A leucine in a loop of the Enterobacteriaceae stationary phase inducible protein CsiE marks this binding site, with other leucines and several charged side chains nearby. The binder is a 91-residue miniprotein that meets this target with two helices. All structures and binding effects here are inferred by computation, not observed.

Target sequence: MAVIFGAWLMQDNDLHEKQIVLLTDKNDALETHIEQQLRELTLLPLNIKRVSTLAFQKEGCPRGVALIVTPYATPLPLFSPPLIHADRALTAHQQQQIRKILES

Starting binder: GPPLPPAAQFPLFLRIRAMMKPHKKAAYYAARDYVDAVNAAEERAAGGDGERGEERRARRRRERLERVQRELYGHIGRIKAFFVALFFALA

Computed backbone of the complex, before any changes:
């Protein structure tokens, strides 16, 4: 009962769980740091998925992704979500940009 | 399956849906503004207590955000949001 009502209440707004792709190729320290920063900047529930550049090139962006974060020079996107280029900790400016992207 | 009667189905459903949508967004933004305000107040009150003080504040910010997130999106929070939305829909 409560699960059905909860799902019904949340389905009509843009403030649901957001999917983020980290395109970082096994840089665990960078991935962990950026993931922590992302989870601290918004109240939205985040599903953060770490994707290799090889898998991304072969299969494209997964469906329903709200944001891509990568330290690499990325080829031109096909119908891709917004991309933030980050090779270290996210700056305050990048954090504000990401918050606007996720919460808009 | 057979369609529901148009009068019972569309006007009531659309009315409830339209009334509930702004309240869900308002709850999110009110919670966000609360968290931002408390975090800003703690930052202004900081007296240069070094790395240990900043670590404590960072932990408190994370814990506050996690607590508020659970209130918005947890099982109990979704029940509360339903009754709040129902109250405004009936007002």
């Amino acid at each position: 009962m409560a699960v059905i009502f909860g799902a019904w209440l949340m389905q009509d707004n843009d403030l649901h769980e957001k999917q983020i792709v980290l395109l970082t190729d096994k840089n665990d320290a960078l991935e962990t740091h950026i993931e922590q920063q992302l989870r601290e900047l918004t109240l939205l529930p985040l599903n953060i998925k770490r994707v290799s550049t090889l898998a991304f090139q072969k299969e494209g962006c997964p469906r329903g992704v709200a944001l891509i974060v990568t330290p690499y020079a990325t080829p031109l996107p096909l119908f891709s979500p917004p991309l933030i280029h980050a090779d270290r900790a996210l700056t305050a400016h990048q954090q504000q940009q990401i918050r606007k992207i996720l919460e808009s | 399956g057979p369609p529901l009667p148009p009068a019972a189905q569309f006007p009531l459903f659309l009315r409830i849906r339209a009334m509930m949508k702004p309240h869900k967004k308002a709850a999110y933004y009110a919670a966000r503004d609360y968290v931002d305000a408390v975090n800003a107040a703690e930052e202004r009150a900081a007296g240069g207590d070094g790395e240990r003080g900043e670590e404590r504040r960072a932990r408190r910010r994370r814990e506050r955000l996690e607590r508020v997130q659970r209130e918005l999106y947890g099982h109990i929070g979704r029940i509360k949001a339903f009754f709040v939305a129902l109250f405004f829909a009936l007002a």

Each mutant is made from, and compared with, the best design so far, called the reference. Mutations are always in the binder, and target residues are marked as such.

## Mutant 1

Binder Y28 lies against target L15, L43, L44 and E103, Y29 hydrogen-bonds to the target backbone, and R62 pairs with target E40. True or false: Y28I+Y29A+R62L is predicted to bind less tightly than the starting reference?

Result: True. The binder shifts, I28 keeps only target L15, A29 loses contact and L62 grazes target E40. The lost hydrogen bonds and salt bridge may all contribute.

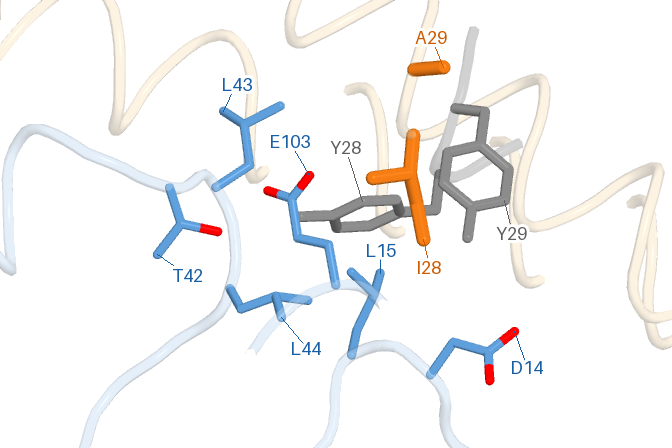
Y28I and Y29A near target L15, L43 and E103, with old side chains gray, new ones orange and target residues blue. These views use one predicted model apiece and draw its polar contacts as dashes; the description keeps to bonds found in a majority of the models.

## Mutant 2

Neither R17 nor K21 of the binder holds a steady contact. Does R17K+K21R improve complementarity with the target?

Result: Yes, predicted binding improves, and this becomes the reference. In a shifted pose, R21 forms a salt bridge with target D14 and K17 brushes target W8, while binder K24 pairs with target D12. Better charge pairing along this acidic loop is a likely reason.

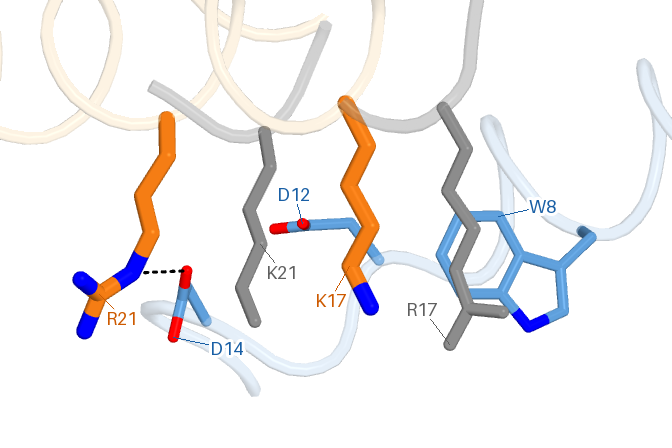
R17K and K21R with target W8, D12 and D14.

## Mutant 3

Binder F10 has no partner, M20 grazes target L9 and D12, and R62 pairs with target E40. Does F10H+M20F+R62D leave binding better or worse than the reference?

Result: Far worse, by prediction. H10 and F20 make no lasting contact, and D62 puts a negative charge beside target E40. Repulsion may help drive the accompanying shift in pose.

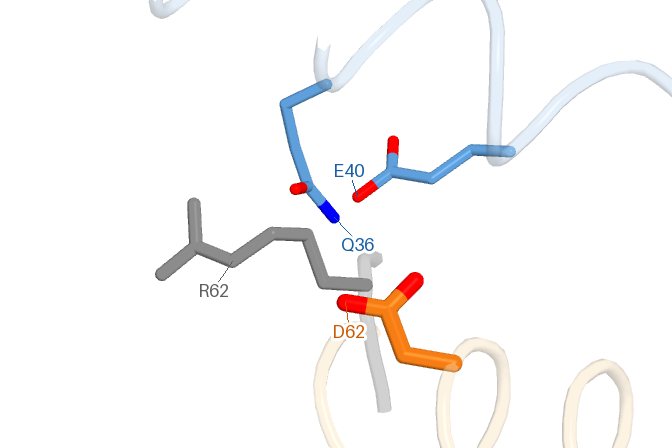
R62D with target Q36 and E40.

## Mutant 4

Binder F13 rests on target F5, W8 and L9, R21 pairs with target D14, and L65 meets target E40 and L43. I'm considering ordering F13H+R21Q+L65F: does it bind better or worse?

Result: Worse; predicted binding drops sharply. F65 touches target E40, T42 and L43, but the binder moves and H13 and Q21 disengage. Losing nonpolar packing and a salt bridge together probably loosens the first helix.

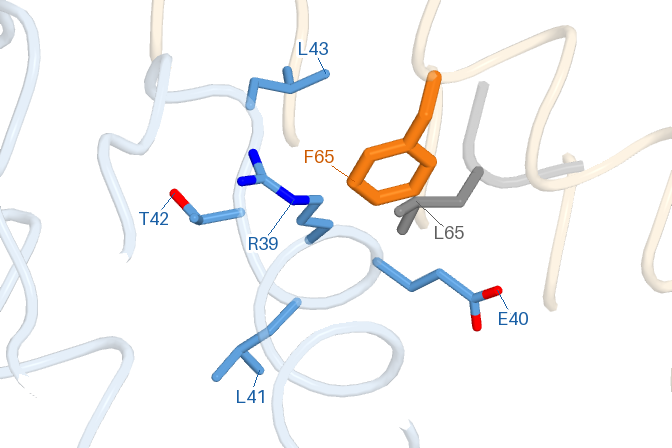
L65F with target E40, T42 and L43.

## Mutant 5

Besides its leucine contacts, binder Y28 hydrogen-bonds to target T42, E103 and the L43 backbone. Binder D36 pairs with target R99. True or false: Y28I+D36N binds less tightly than the reference?

Result: True, and the predicted loss is large. No reliable pose emerges, so new contacts cannot be read. Plausibly, isoleucine cannot replace the ring and hydroxyl, nor asparagine the charge.

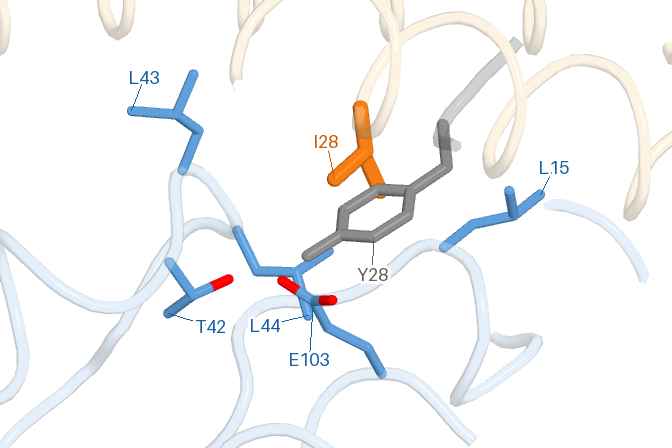
Y28I with target L15, T42, L43 and E103.

## Mutant 6

Binder K25 skims target D14, L15 and E103, L65 meets target E40 and L43, and F83 grazes target L9. Does K25R+L65R+F83Y improve the fit at the interface?

Result: Yes, computed binding improves, and all three mutations enter the reference. R25 pairs with target D14, lies against L15 and hydrogen-bonds to the backbone of E103 and S104. R65 bonds to the backbone of target R39, while Y83 stays marginal. Arginine's broad, hydrogen-donating tip probably suits these oxygen-rich spots.

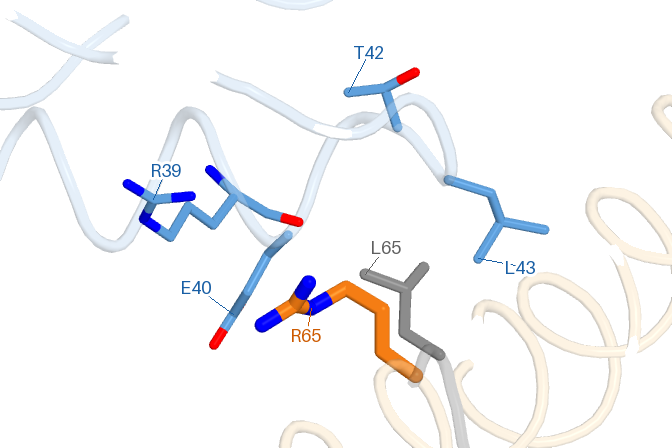
L65R with target R39, E40 and L43.

## Mutant 7

Binder P6 brushes target M1 and F5, R25 links target D14 to the target's C-terminus, and Q69 bonds to the backbone of target L43 and L44. Is binding better or worse with P6F+R25K+Q69W?

Result: Worse, as modelled. F6 meets target M1 and W69 covers target L15, L43, L44 and P45, but K25 keeps only a backbone bond to target E103. The added packing apparently fails to repay the lost polar contacts.

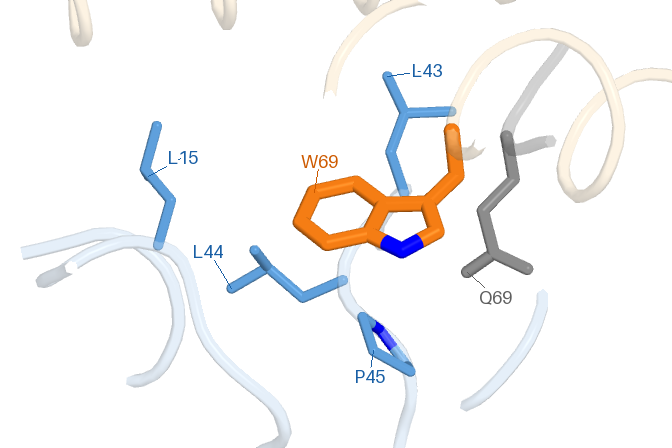
Q69W with target L15, L43, L44 and P45.

## Mutant 8

Binder F13 rests on target W8 and L9, while R65 and Y73 bond to the target backbone at R39 and L15. If I order F13V+R65V+Y73H, should I expect better or worse binding?

Result: Neither; the prediction is about the same, so the reference stays. V13 meets target F5 and W8, V65 meets target E40, and H73 loses contact. A new salt bridge from binder K80 to target D12 may offset the losses.

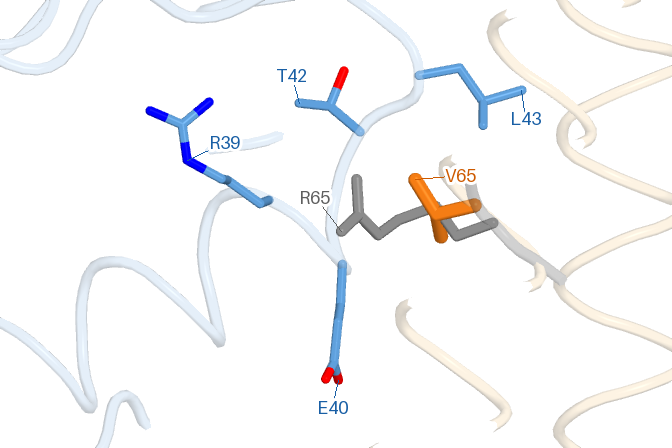
R65V with target R39, E40 and L43.

## Mutant 9

Binder R25 touches target D14, L15, E103 and S104, while I79 has no steady partner. True or false: R25K+I79L binds less tightly than the reference?

Result: True, predicted binding weakens. K25 merely leans on target D14, without the salt bridge or backbone bonds. Since L79 also lacks contacts, position 25 is the likely cause, suggesting that positive charge alone is not enough there.

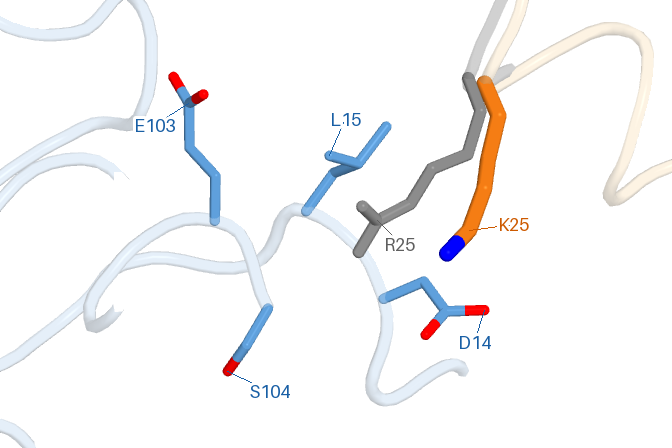
R25K with target D14, L15, E103 and S104.

## Mutant 10

Binder Q9 touches target F5, M20 touches target D12, and K80 bonds to the backbone of target M10. Does Q9M+M20K+K80R make the surfaces more complementary?

Result: No, modelled binding worsens greatly. None of the new side chains holds a contact, the pose changes, and binder F13 and I16 leave target L9. The grip on the target's N-terminal helix seems to loosen, though no single mutation can be blamed.

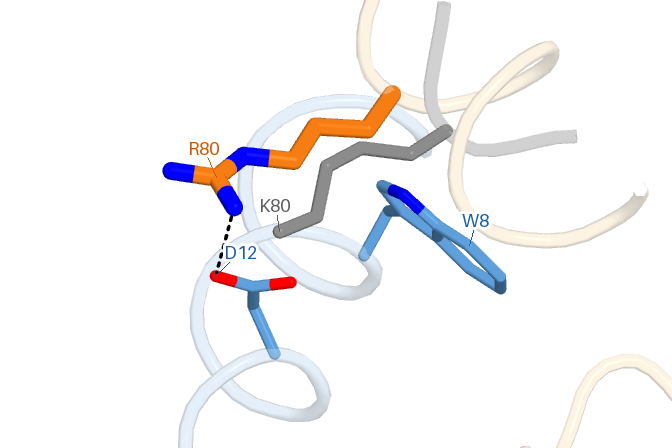
K80R with target W8 and D12, the old binder laid onto the new pose.

## Mutant 11

Binder L4 has no partner, F13 rests on target W8 and L9, and K17 touches target L9. Does L4H+F13M+K17I leave binding better or worse?

Result: Neither; predicted binding looks about equal, and the reference stands. H4 and I17 make no steady contact, while M13 still meets target W8. Methionine may be nonpolar enough to stand in for the ring.

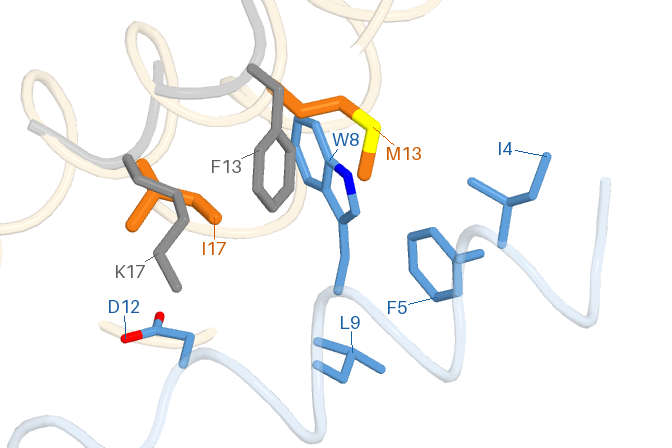
F13M and K17I with target F5, W8 and L9.

## Mutant 12

Binder V84 sits against target L9 and M10, and F87 against target F5 and L9. I'm weighing an order for V84A+F87L: does it bind better or worse?

Result: Neither, it is predicted to be much the same, and is not kept. A84 only grazes target F5, and L87 target W8. Close packing at this end of the second helix appears dispensable.

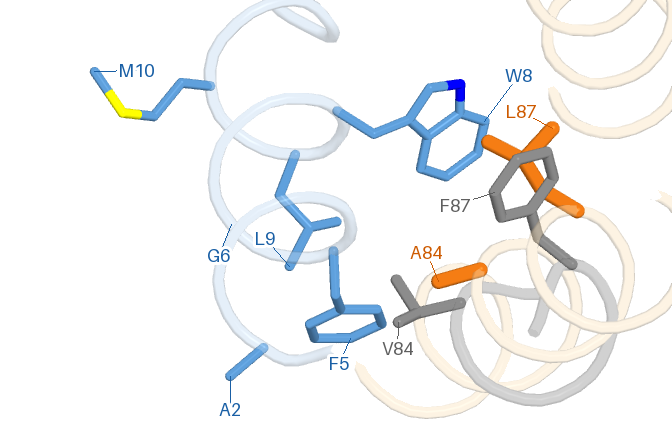
F87L and V84A with target F5, W8, L9 and M10.

## Mutant 13

Binder K24 pairs with target D12 and bonds to the backbone of target D14, while A27 and G74 lack partners. True or false: K24Q+A27P+G74E binds less tightly?

Result: False; computed binding is roughly equal, and the reference stays. Q24 just brushes target L15, and P27 and E74 remain unengaged. The contacts do not explain why a lost salt bridge and a proline within a helix cost so little.

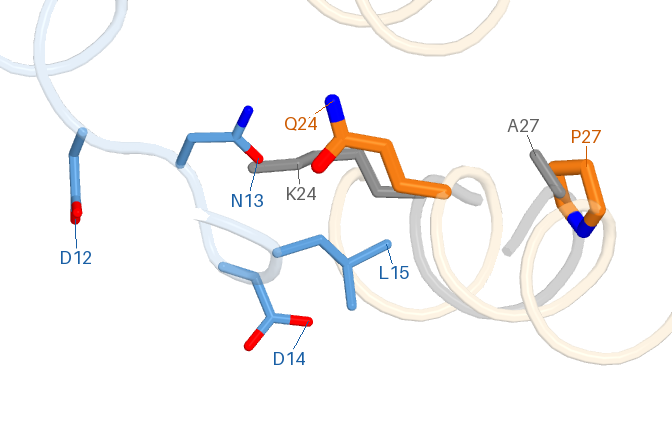
K24Q and A27P with target D12, D14 and L15.

## Mutant 14

Binder P3 and P5 lie in a loop without lasting contacts, and Q9 touches target F5. Does P3S+P5S+Q9S improve complementarity?

Result: No, predicted binding is essentially unchanged, as is the reference. S9 still reaches target F5 and the loop serines stay free, so these positions probably contribute little that serine cannot.

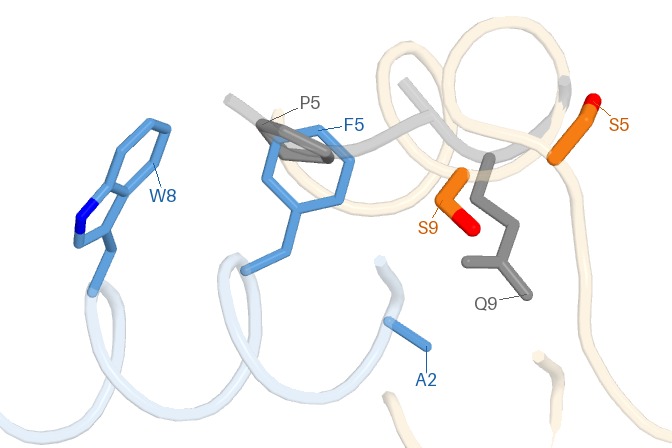
Q9S and P5S with target A2, F5 and W8.

## Mutant 15

Binder R21 pairs with target D14, Y28 nestles among target L15, L43 and L44, and L72 touches target L43. Is R21N+Y28Q+L72V a better or worse binder than the reference?

Result: Much worse, in the prediction. N21 grazes target D12, Q28 only skims the leucines, and V72 loses contact. Binder V68 and Q69 also lose contacts with the target's L43 loop, suggesting that this whole patch loosens.

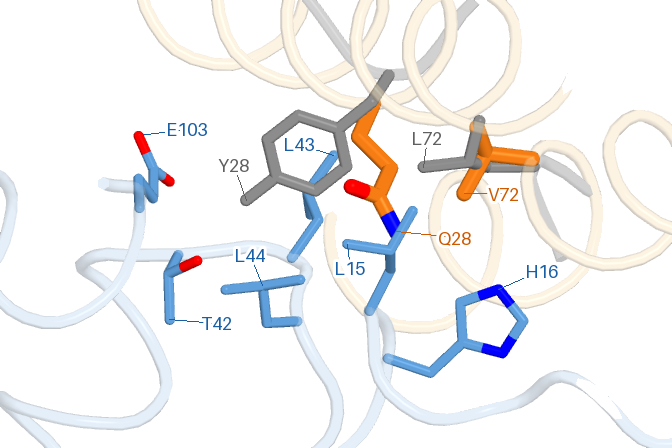
Y28Q and L72V with target L15, L43, L44 and E103.

## Mutant 16

Binder L72 touches target L43, and F88 covers target A2, V3 and G6. Before I order L72I+F88D, does it bind better or worse?

Result: Neither; expected binding is about the same, and the reference holds. I72 keeps a faint touch on target L43, and D88 disengages. Both positions are probably secondary.

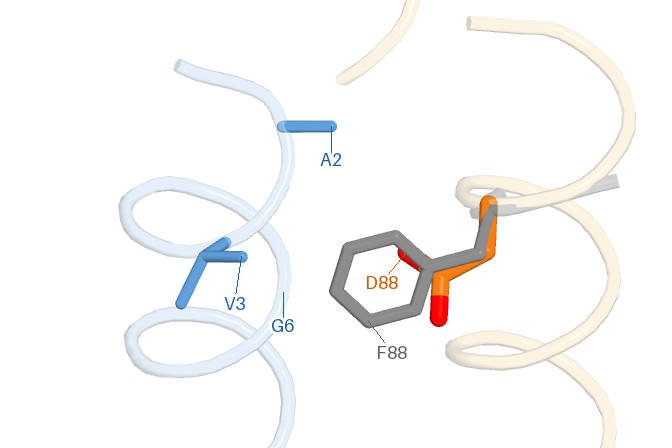
F88D with target A2, V3 and G6.

## Mutant 17

Binder K17 touches target L9, R21 pairs with target D14, and A30 has no partner. True or false: K17R+R21Q+A30F binds less tightly?

Result: False; modelled binding is roughly equal, so the reference remains. R17 keeps target L9, Q21 hydrogen-bonds to target D12, and F30 stays free. With binder R25 also serving target D14, the charge at position 21 may be redundant.

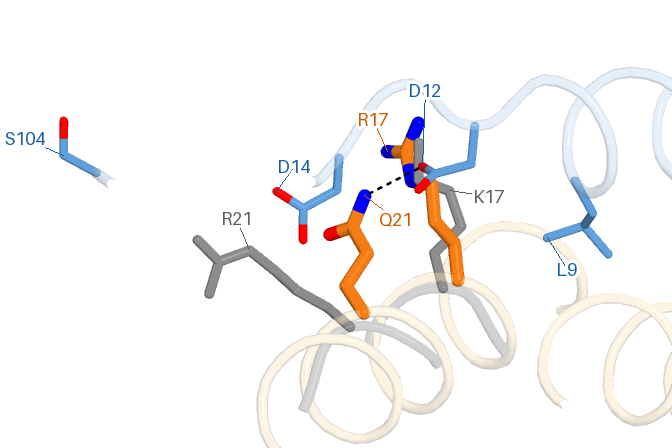
R21Q and K17R with target L9, D12 and D14.

## Mutant 18

Binder R25 ties target D14 to the backbone of target E103 and S104, and R65 bonds to that of target R39. Does R25Y+R65Y improve the fit?

Result: No, predicted binding worsens. Y25 lies against target D14 and L15 without polar bonds, while Y65 contacts target T42 and L43 and bonds to the E40 backbone. Because position 65 tolerates valine in mutant 8, losing R25 is the likelier cause.

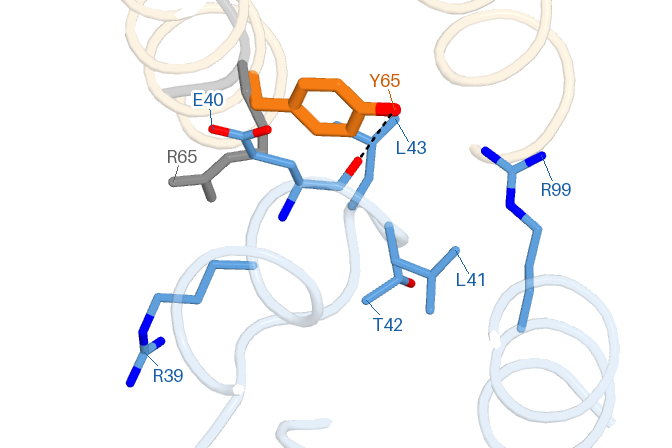
R65Y with target R39, E40, T42 and L43.

## Mutant 19

Binder F13 rests on target W8 and L9, and both R21 and R25 pair with target D14. Does F13S+R21A+R25T leave binding better or worse?

Result: Far worse, as computed. The binder shifts, and none of the shorter side chains holds a contact. The first helix probably suffers from losing nonpolar packing and charge pairing at once.

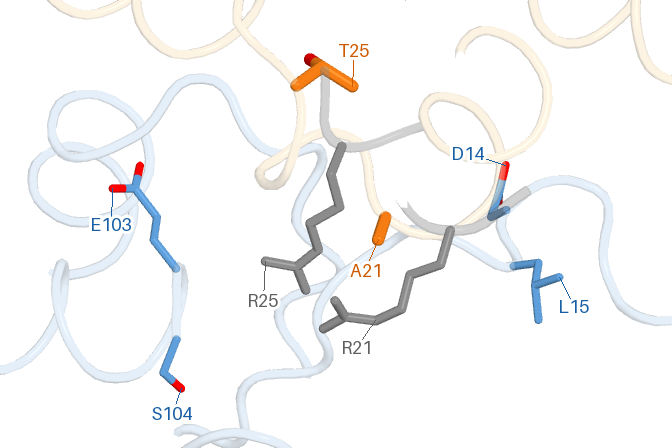
R25T and R21A with target D14, L15, E103 and S104.

## What does this target want?

The best design is mutant 6, which carries R17K+K21R+K25R+L65R+F83Y. It is predicted to bind far better than the start, with a confidently modelled interface.

Its sequence: GPPLPPAAQFPLFLRIKAMMRPHKRAAYYAARDYVDAVNAAEERAAGGDGERGEERRARRRRERRERVQRELYGHIGRIKAFYVALFFALA

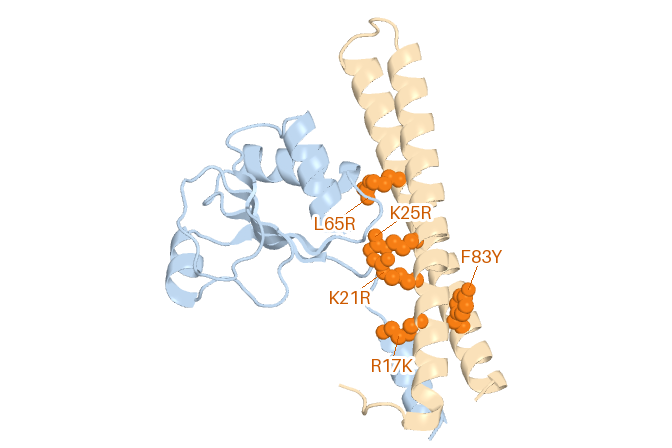
The whole final complex, with the target pale blue, the binder pale orange and side chains that differ from the start as orange spheres.

The predictions favor tyrosine at binder position 28, with its ring among target L15, L43 and L44 and its hydroxyl available for hydrogen bonds. They also favor arginine at 25, linking target D14 to the target's C-terminal backbone. Every mutant that replaces either residue fares worse, although always alongside other mutations.

Around this core, the favored design has glutamine at 69 for the backbone of the target's L43 loop, aspartate at 36 for target R99, and a nonpolar side chain at 13 for target W8. Basic residues at 21 and 24 match target D12 and D14, though either seems expendable while R25 is present. Positions 65, 84, 87 and 88 appear more forgiving.

The predictions argue against lysine or tyrosine at 25, an acid at 62 beside target E40, and trading hydrogen bonds for bulk. They also disfavor stripping several contacts at once from the target's N-terminal helix and the acidic loop that follows it.